A glutamate on a helix of TsgA13, a putative ABC transporter glucose-binding protein from Haloferax volcanii, sits in a nest of hydrogen bonds from a nanobody. That nanobody is our starting design.

Target sequence: TGGDTGDTDDTEASETTASEGTTSGTTTGDVETTDGGGPSEGETVNAAWVYISEIGDLGWSWAHDQARQAVDEQYDWLETEYTEAVAPSDSERVFEQYAQGDVDVIFGTTFGYQDPMYAVAEDYPDTVFEHATGYRTRENMGRYMGRIYEPRYLAGQATGMVTENNTIGYVAAFPIPEVVRSINAMALGARSVNPEATFKVRWVNAWFDPPTAREAANALIDEGCDVIAQEQDSPAAVRAASDAGVWTSGYNAPMGQFGGENYLISPIWDWTEFYGPTLESLHEGSWEADAFWGGMETGVPMLDEWGPNVSQEVKDQVAATEEQILNDELDVWAGSAFEGESDEFLFQEMSSFVEGVEGEVPS

Starting nanobody: EVQLVESGGGLVQPGGSLRLSCAASGFFFRSYRMYWVRQAPGKGLEWVSEIATGGSLTRYADSVEGRFTISRDNAKNTLYLQMNSLRPEDTAVYYCAKGKTWHQWGSGDFDHRGQGTLVTVSS

Predicted structure:
Amino acid sequence: TGGDTGDTDDTEASETTASEGTTSGTTTGDVETTDGGGPSEGETVNAAWVYISEIGDLGWSWAHDQARQAVDEQYDWLETEYTEAVAPSDSERVFEQYAQGDVDVIFGTTFGYQDPMYAVAEDYPDTVFEHATGYRTRENMGRYMGRIYEPRYLAGQATGMVTENNTIGYVAAFPIPEVVRSINAMALGARSVNPEATFKVRWVNAWFDPPTAREAANALIDEGCDVIAQEQDSPAAVRAASDAGVWTSGYNAPMGQFGGENYLISPIWDWTEFYGPTLESLHEGSWEADAFWGGMETGVPMLDEWGPNVSQEVKDQVAATEEQILNDELDVWAGSAFEGESDEFLFQEMSSFVEGVEGEVPS
Amino acid sequence: EVQLVESGGGLVQPGGSLRLSCAASGFFFRSYRMYWVRQAPGKGLEWVSEIATGGSLTRYADSVEGRFTISRDNAKNTLYLQMNSLRPEDTAVYYCAKGKTWHQWGSGDFDHRGQGTLVTVSS
Repeated sequence: TGGDTGDTDDTEASETTASEGTTSGTTTGDVETTDGGGPSEGETVNAAWVYISEIGDLGWSWAHDQARQAVDEQYDWLETEYTEAVAPSDSERVFEQYAQGDVDVIFGTTFGYQDPMYAVAEDYPDTVFEHATGYRTRENMGRYMGRIYEPRYLAGQATGMVTENNTIGYVAAFPIPEVVRSINAMALGARSVNPEATFKVRWVNAWFDPPTAREAANALIDEGCDVIAQEQDSPAAVRAASDAGVWTSGYNAPMGQFGGENYLISPIWDWTEFYGPTLESLHEGSWEADAFWGGMETGVPMLDEWGPNVSQEVKDQVAATEEQILNDELDVWAGSAFEGESDEFLFQEMSSFVEGVEGEVPS
Repeated sequence: EVQLVESGGGLVQPGGSLRLSCAASGFFFRSYRMYWVRQAPGKGLEWVSEIATGGSLTRYADSVEGRFTISRDNAKNTLYLQMNSLRPEDTAVYYCAKGKTWHQWGSGDFDHRGQGTLVTVSS
């Protein structure tokens, strides 16, 4: 469904800084009645989500909406609503409509919402705004994103262990830092266990374009790739790989049903681990604008289930590496050109491939 | 292979407390919702509690709410159930269970359980 509205949100994940952003924003304080936003302590919280695509897309918007459903079920004091398929050019109007009503917090889930939300937040200081993937904040506007490159690295190890041709295809969205970071992390993971592994990248230039994604996957297979990974808001590349009998790794959502016998694993999102604590802080009157940048330790970026034919050796390797990441014993970027770079650089400026990825990032 | 090993059961008087543990292995423990379920003699399985992957959300059956606390330690791959103010009606074999997916909170849908640990509440 509609992740390809021609918007600029494909830069969204690249705009998050990871420093200090791991702070939940929970604060003990007595100041409930300030004009600074949010409901008074203990009152009903009315929350709205604004999605770039339809919640049935089995991608980015689906993952956010699964978390909305979970918090809606959990909290008796919470009322939720959503608007889907909101192009960035329409988003200011949608944010204003919510802010004029009874809504206490508005979650804008794509990068292209940044400037519209930033403008509306100035005009409605009593409403709380949270922006996924962005880099701008206000006293009443926080931002949030996860370090998906951590599970990308882990999925990468799996691809490196299963490839026989040493050639892994990656069906990519846009040549922006977010996507480059994911490709690089997956390649580093693969090469950490298989130094001969190489990656071939094809750019769809859309987050959602199933026919083009399928065509790209098939072209990569024809070029000798025996594993297909992807960064798309649909399962099309996974389906193409499955149809061709090729190992495959998805993204955003569990994709085992689409990869079948050839399914490896997917990096995915569990936004409940962000939305739960955030909504509780609003209910308690302790919410503060923050820059959430959570890794696997938060539970937000994670891995899906293994496919049915993945060996125990692969599972054991990935589990051991996961433990290292969780214990801060592994720097994903160690030994690469990006070792020692700041979270800001990783988020906003990564524009070249690591060793083992063919070609150059298009300009 | 998924393994779930419960411990901590035993005989306790009404009003007492017990803490159950479940050691998990063979899967990414932190990526799954986890459950406690129980089976009283001659009865079917009864859902007791559910916890989200990172522990941010918890749910309880009405019969145990306020008395039982589910928790998890993802670094140790261990699930816990603190049971306070125990009643004779809490007598059951308690099972740790793995959710099928991270999502579908509240569904009660699981695909593996352990062998269980017996809790007997009797004076």

The glutamate is the target's Glu273, held by the binder's CDR2 loop. CDR3 lies against the target helix running from Trp62 to Gln74, while CDR1 reaches the area around target Glu305. Numbering is sequential along each chain and follows no antibody scheme.

All structures and binding outcomes here are computer predictions, not measurements. Each mutant is compared with its parent, the best design up to that point.

## Mutant 1: H103L

The H103L variant shows much poorer predicted binding. In the parent, His103 of CDR3 rests against target Trp62 and Gln66 and hydrogen-bonds to the latter. With leucine, the nanobody has no reliable placement on the target. Leucine offers neither a flat ring nor a polar group, and its hydrophobicity is apparently no substitute.

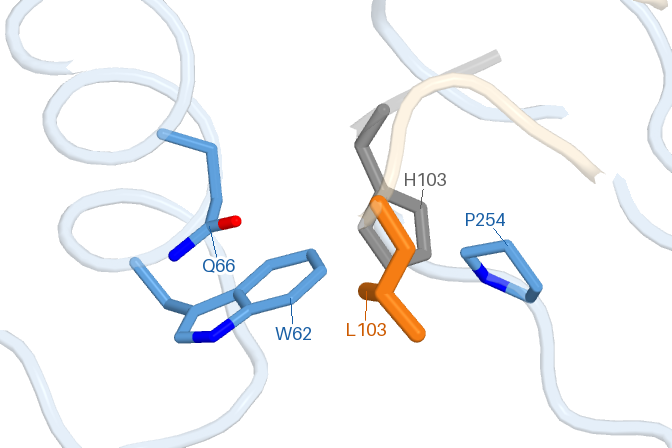
H103L, with the old side chain in gray, the new one in orange, and target Trp62, Gln66 and Pro254 in blue. Dashes in these pictures mark polar contacts in a single prediction; only those that persist from model to model count as bonds in the text.

## Mutant 2: R59K+H103Y

Relative to the parent, R59K+H103Y is predicted to slightly favor complex formation. Lys59 in CDR2 keeps the salt bridge that arginine makes with target Glu73. Tyr103 gives up histidine's hydrogen bond, but still lies against target Trp62 and Gln66 and also reaches Pro254. The larger ring may help, though neither mutation can be credited alone. Both are carried forward.

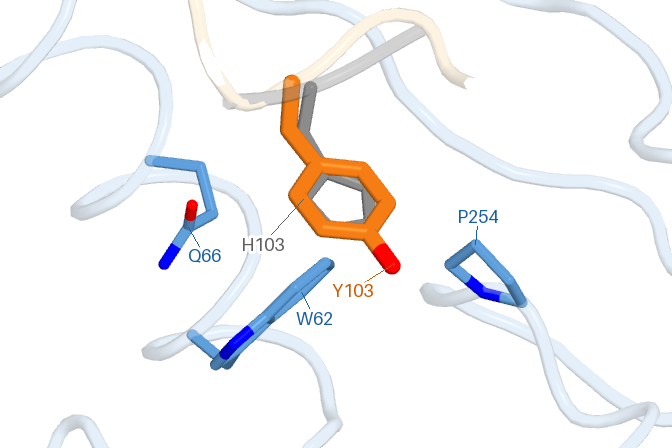
H103Y beside target Trp62, Gln66 and Pro254.

## Mutant 3: L57S

The L57S mutant is expected to associate far less readily than the parent. Leu57 in CDR2 nestles among target Ala70, Gln74, Tyr75 and Thr272, bridging two helices. Serine is probably too small and polar to fill that space, and no trustworthy complex emerges.

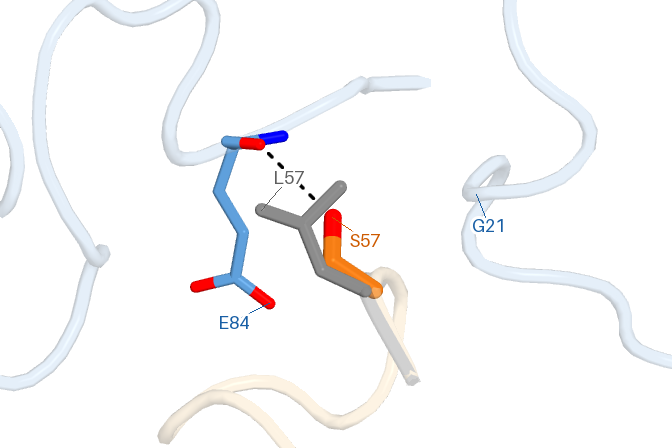
L57S, with the parent overlaid on the mutant's pose and target Gly21 and Glu84 drawn.

## Mutant 4: R30E+K59R

In terms of predicted binding, R30E+K59R makes the nanobody far inferior to the parent. Arg30 in CDR1 forms a salt bridge with target Glu322 and leans on Met296 and Leu326, while binder Lys59 pairs with target Glu73. The mutant cannot be placed with confidence.

A glutamate at position 30 would turn attraction to Glu322 into repulsion. That makes R30E the likelier cause, since K59R only restores the starting residue, but the pair does not separate their effects.

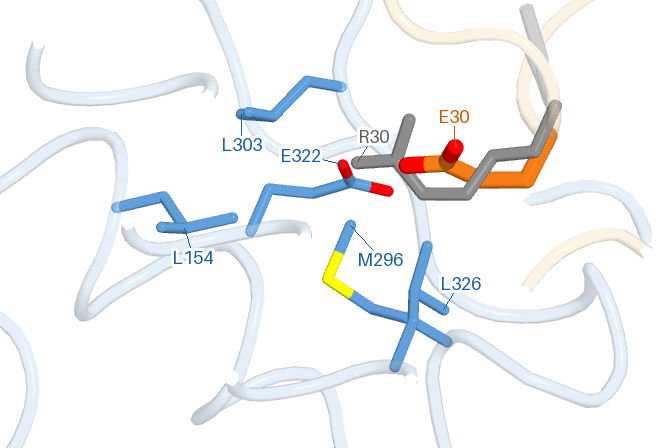
R30E with target Met296, Leu303, Glu322 and Leu326.

## Mutant 5: W105T

The W105T variant shows much weaker binding in the prediction. Trp105 of CDR3 covers target Ala70 and Glu73 and hydrogen-bonds to Gln74. With threonine, the binding geometry becomes uncertain. Its short side chain presumably matches neither the breadth of the indole ring nor the reach of its NH.

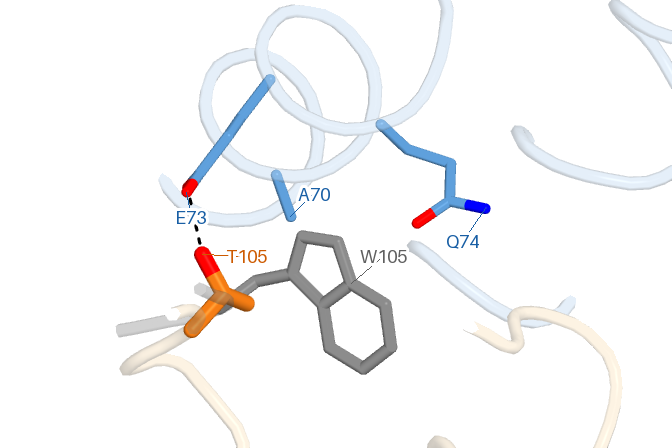
W105T next to target Ala70, Glu73 and Gln74.

## Mutant 6: K59R+W105F

Compared with the parent, K59R+W105F is computed to strongly disfavor complex formation. No dependable structure shows what becomes of Lys59's salt bridge to target Glu73, or of Trp105's contacts along the same helix. Phenylalanine is aromatic, but it is smaller than tryptophan and cannot donate the hydrogen bond to target Gln74. That is a plausible explanation, although K59R may contribute.

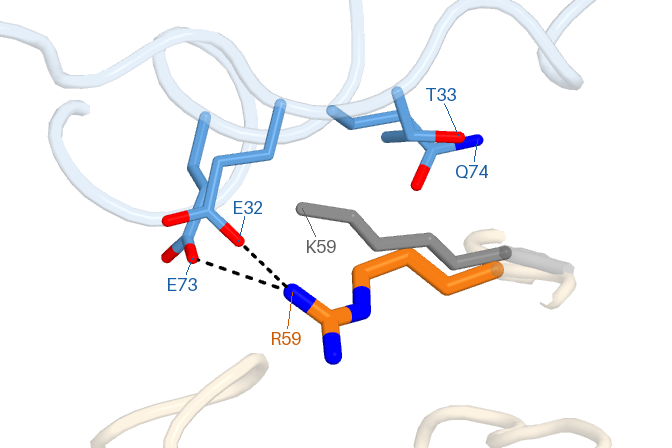
K59R with target Glu32, Thr33, Glu73 and Gln74.

## Mutant 7: F28M

The F28M mutant is predicted to associate far more readily than the parent. Phe28 in CDR1 touches target Ile265, Leu303, Trp306, Val318 and Glu322. Methionine lets go of Val318 and Glu322, keeps the rest, and settles against Glu305, to which its backbone now hydrogen-bonds.

Elsewhere, binder Asp111 no longer sits close to the like-charged Glu305, while CDR3 loses contact with target Trp269 and Pro254. The flexible methionine may let CDR1 seat itself better, outweighing the lost packing. F28M joins the parent.

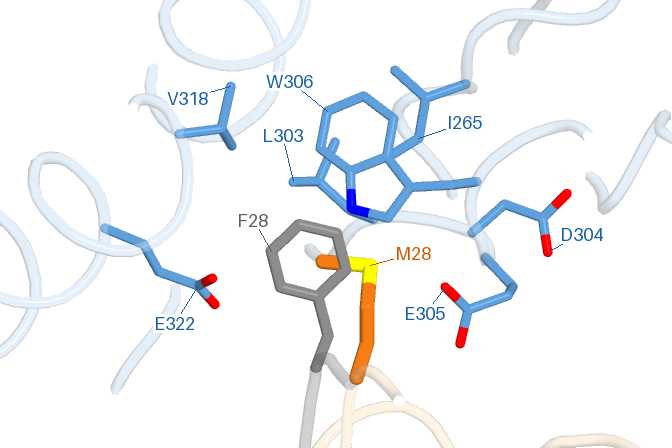
F28M among target Ile265, Leu303, Glu305, Trp306, Val318 and Glu322.

## Mutant 8: L57V

For binding the target, L57V is expected to leave the nanobody far behind the parent. Leucine's fit against target Ala70, Gln74, Tyr75 and Thr272 gives way to a complex too uncertain to interpret. Valine is hydrophobic too, but it is shorter and branches closer to the backbone. Together with L57S, this suggests that the position needs leucine's reach and shape.

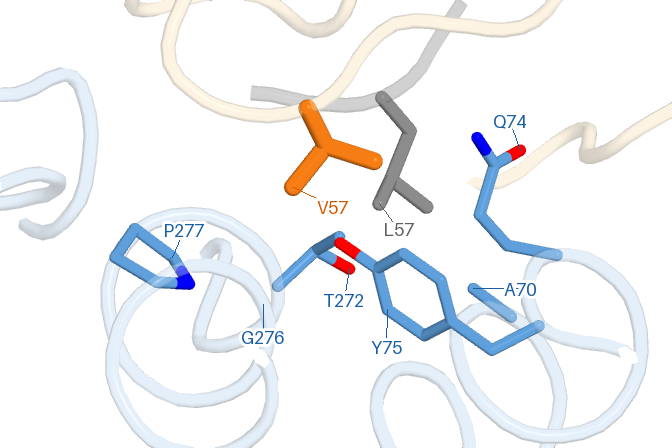
L57V with target Ala70, Gln74, Tyr75 and Thr272.

## Mutant 9: S56N

The S56N variant shows much poorer modelled binding. Ser56 in CDR2 hydrogen-bonds to the backbone of target Thr272, engages Glu273 through both side chain and backbone, and sits against Pro277. The mutant finds no convincing position on the target. Asparagine can form hydrogen bonds as well, but it is probably too bulky for this close network.

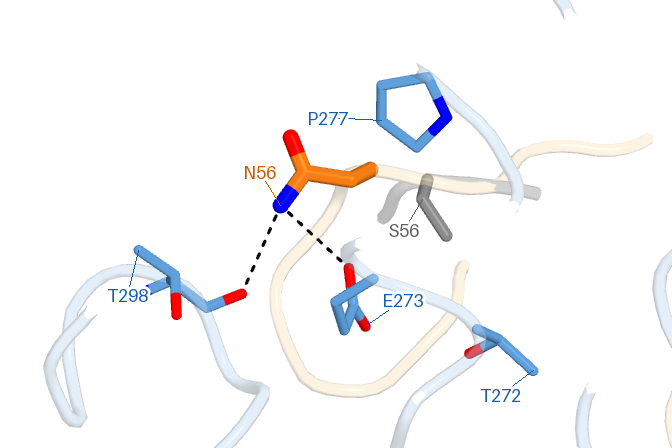
S56N near target Thr272, Glu273, Pro277 and Thr298.

## Mutant 10: T58Y

Relative to the parent, T58Y is predicted to disfavor complex formation. Either residue at this CDR2 position hydrogen-bonds to target Gln74 through its backbone, and the ring adds no contact. Elsewhere some contacts appear, while binder Met28, Tyr32 and Leu57 lose their packing against target Trp306, Glu305 and Gln74, respectively. The local contacts do not explain the drop, which may reflect a wider shift.

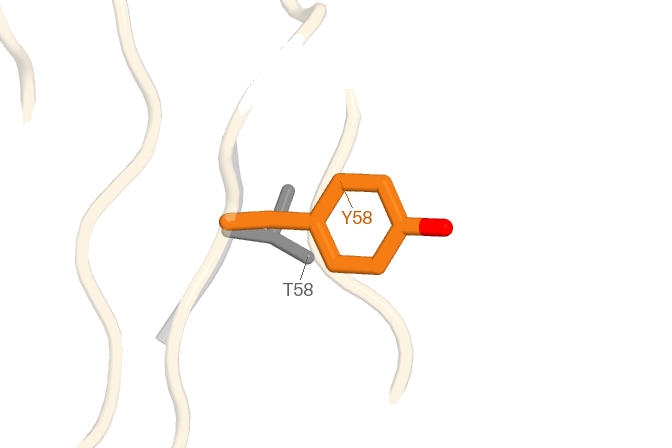
T58Y, with no target residue near enough to be drawn.

## Mutant 11: A52G

The A52G mutant is computed to associate less readily than the parent. Alanine and glycine at this CDR2 position both only graze target Glu273. Nearby, binder Thr53 loses a hydrogen bond to Glu273 and Ser56 loses its bond to target Thr272, although others form, including one from binder Gly55 to Glu273. Glycine's extra flexibility may unsettle the loop.

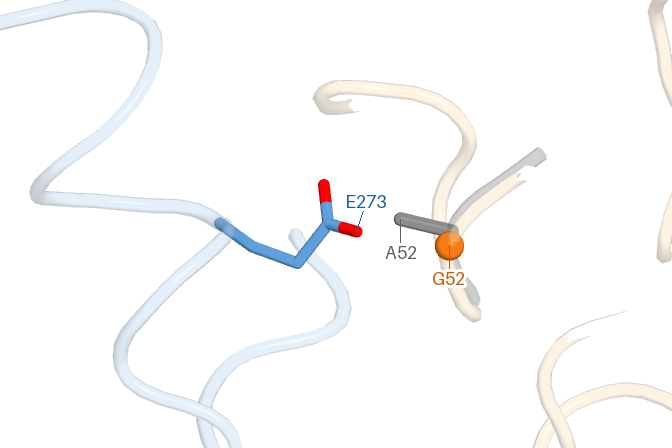
A52G beside target Glu273.

## Mutant 12: A52S

In terms of predicted binding, A52S makes the nanobody superior to the parent. Where alanine hardly reaches target Glu273, serine forms a hydrogen bond to it. A small hydroxyl seems well suited to joining the donors around the carboxylate without crowding them. A52S is carried forward.

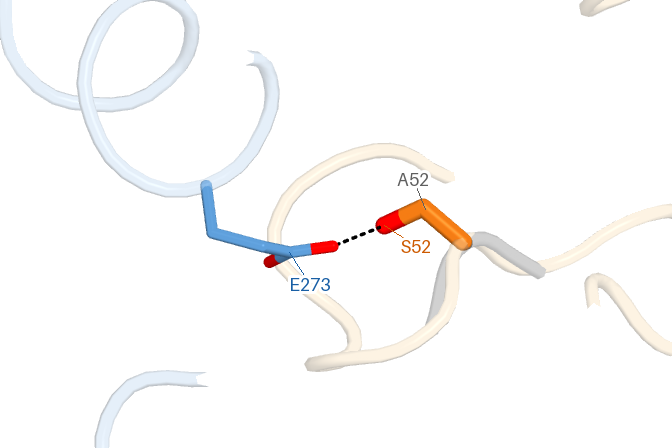
A52S beside target Glu273.

## Mutant 13: Y103V

The Y103V variant shows far poorer computed binding. Tyr103 lies against target Trp62 and Gln66, whereas valine merely brushes Gln66. Binder Thr101 picks up contacts with target Asp304 and Glu305, but CDR1 loses its hydrogen bonds to Glu305 and its salt bridge to Glu322. With histidine and tyrosine well ahead of leucine and valine, this position appears to need an aromatic ring.

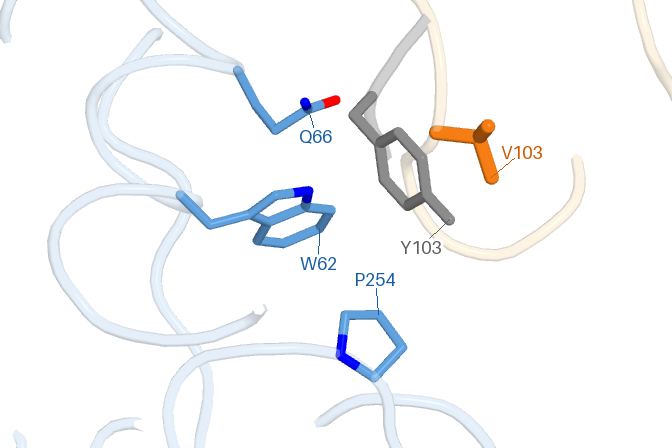
Y103V with target Trp62, Gln66 and Pro254.

## Mutant 14: F27K

Set against the parent, F27K is expected to strongly disfavor complex formation. Phe27 in CDR1 makes only glancing contact with target Glu305. Lysine instead lies against target Asp316 and Ala319, forming a salt bridge with the aspartate.

Although binder Trp102 gains some packing, Met28 and Tyr32 lose their hydrogen bonds to target Glu305, and Ser31 loses its bond to target Leu303. The new salt bridge may come at the cost of pulling CDR1 out of place.

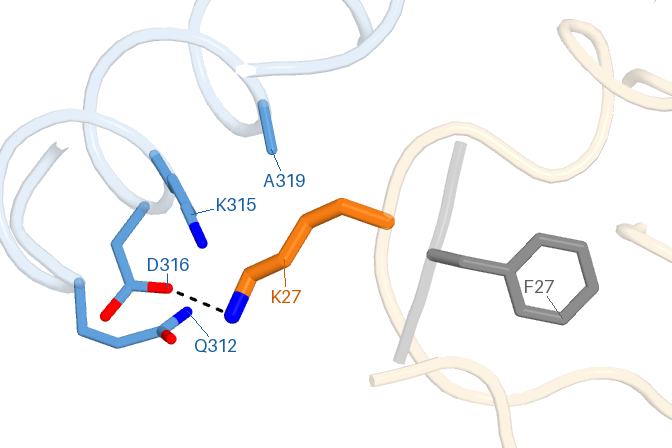
F27K, with the parent overlaid on the mutant's pose and target Gln312, Lys315, Asp316 and Ala319 drawn.

## The resulting design

The best design is F28M+A52S+R59K+H103Y. It is predicted to bind far better than the starting nanobody, and its interface is modelled with confidence.

Final sequence: EVQLVESGGGLVQPGGSLRLSCAASGFMFRSYRMYWVRQAPGKGLEWVSEISTGGSLTKYADSVEGRFTISRDNAKNTLYLQMNSLRPEDTAVYYCAKGKTWYQWGSGDFDHRGQGTLVTVSS

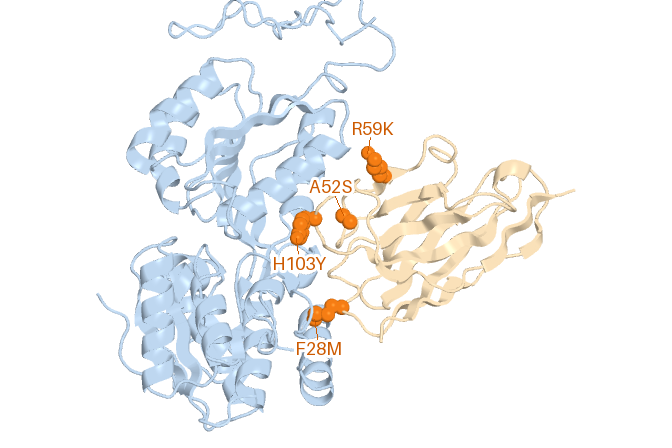
The whole final complex, with the target in pale blue, the binder in pale orange, and the side chains of F28M+A52S+R59K+H103Y as orange spheres.

## What this target wants

The predictions favor small hydrogen-bond donors around target Glu273: binder Ser52, Thr53 and Ser56, supported by the backbones of Gly54 and Gly55. Next to them, Leu57 fills the space between two target helices, and a positive charge at position 59 pairs with target Glu73.

Along the target helix from Trp62 to Gln74, they favor aromatic side chains in CDR3: tyrosine or histidine at 103 and tryptophan at 105. Binder Trp102 also packs broadly, though no mutant tests it.

In CDR1, they prefer methionine to phenylalanine at 28, against target Ile265, Leu303 and Trp306. The favored arrangement also has binder Met28 and Tyr32 hydrogen-bonded to target Glu305, and Arg30 paired with target Glu322.

The predictions argue against shortening binder Leu57, enlarging Ser56, removing the ring at 103 or shrinking Trp105. They also disfavor glycine at 52, tyrosine at 58, probably a negative charge at 30, and lysine at 27, despite the salt bridge it makes.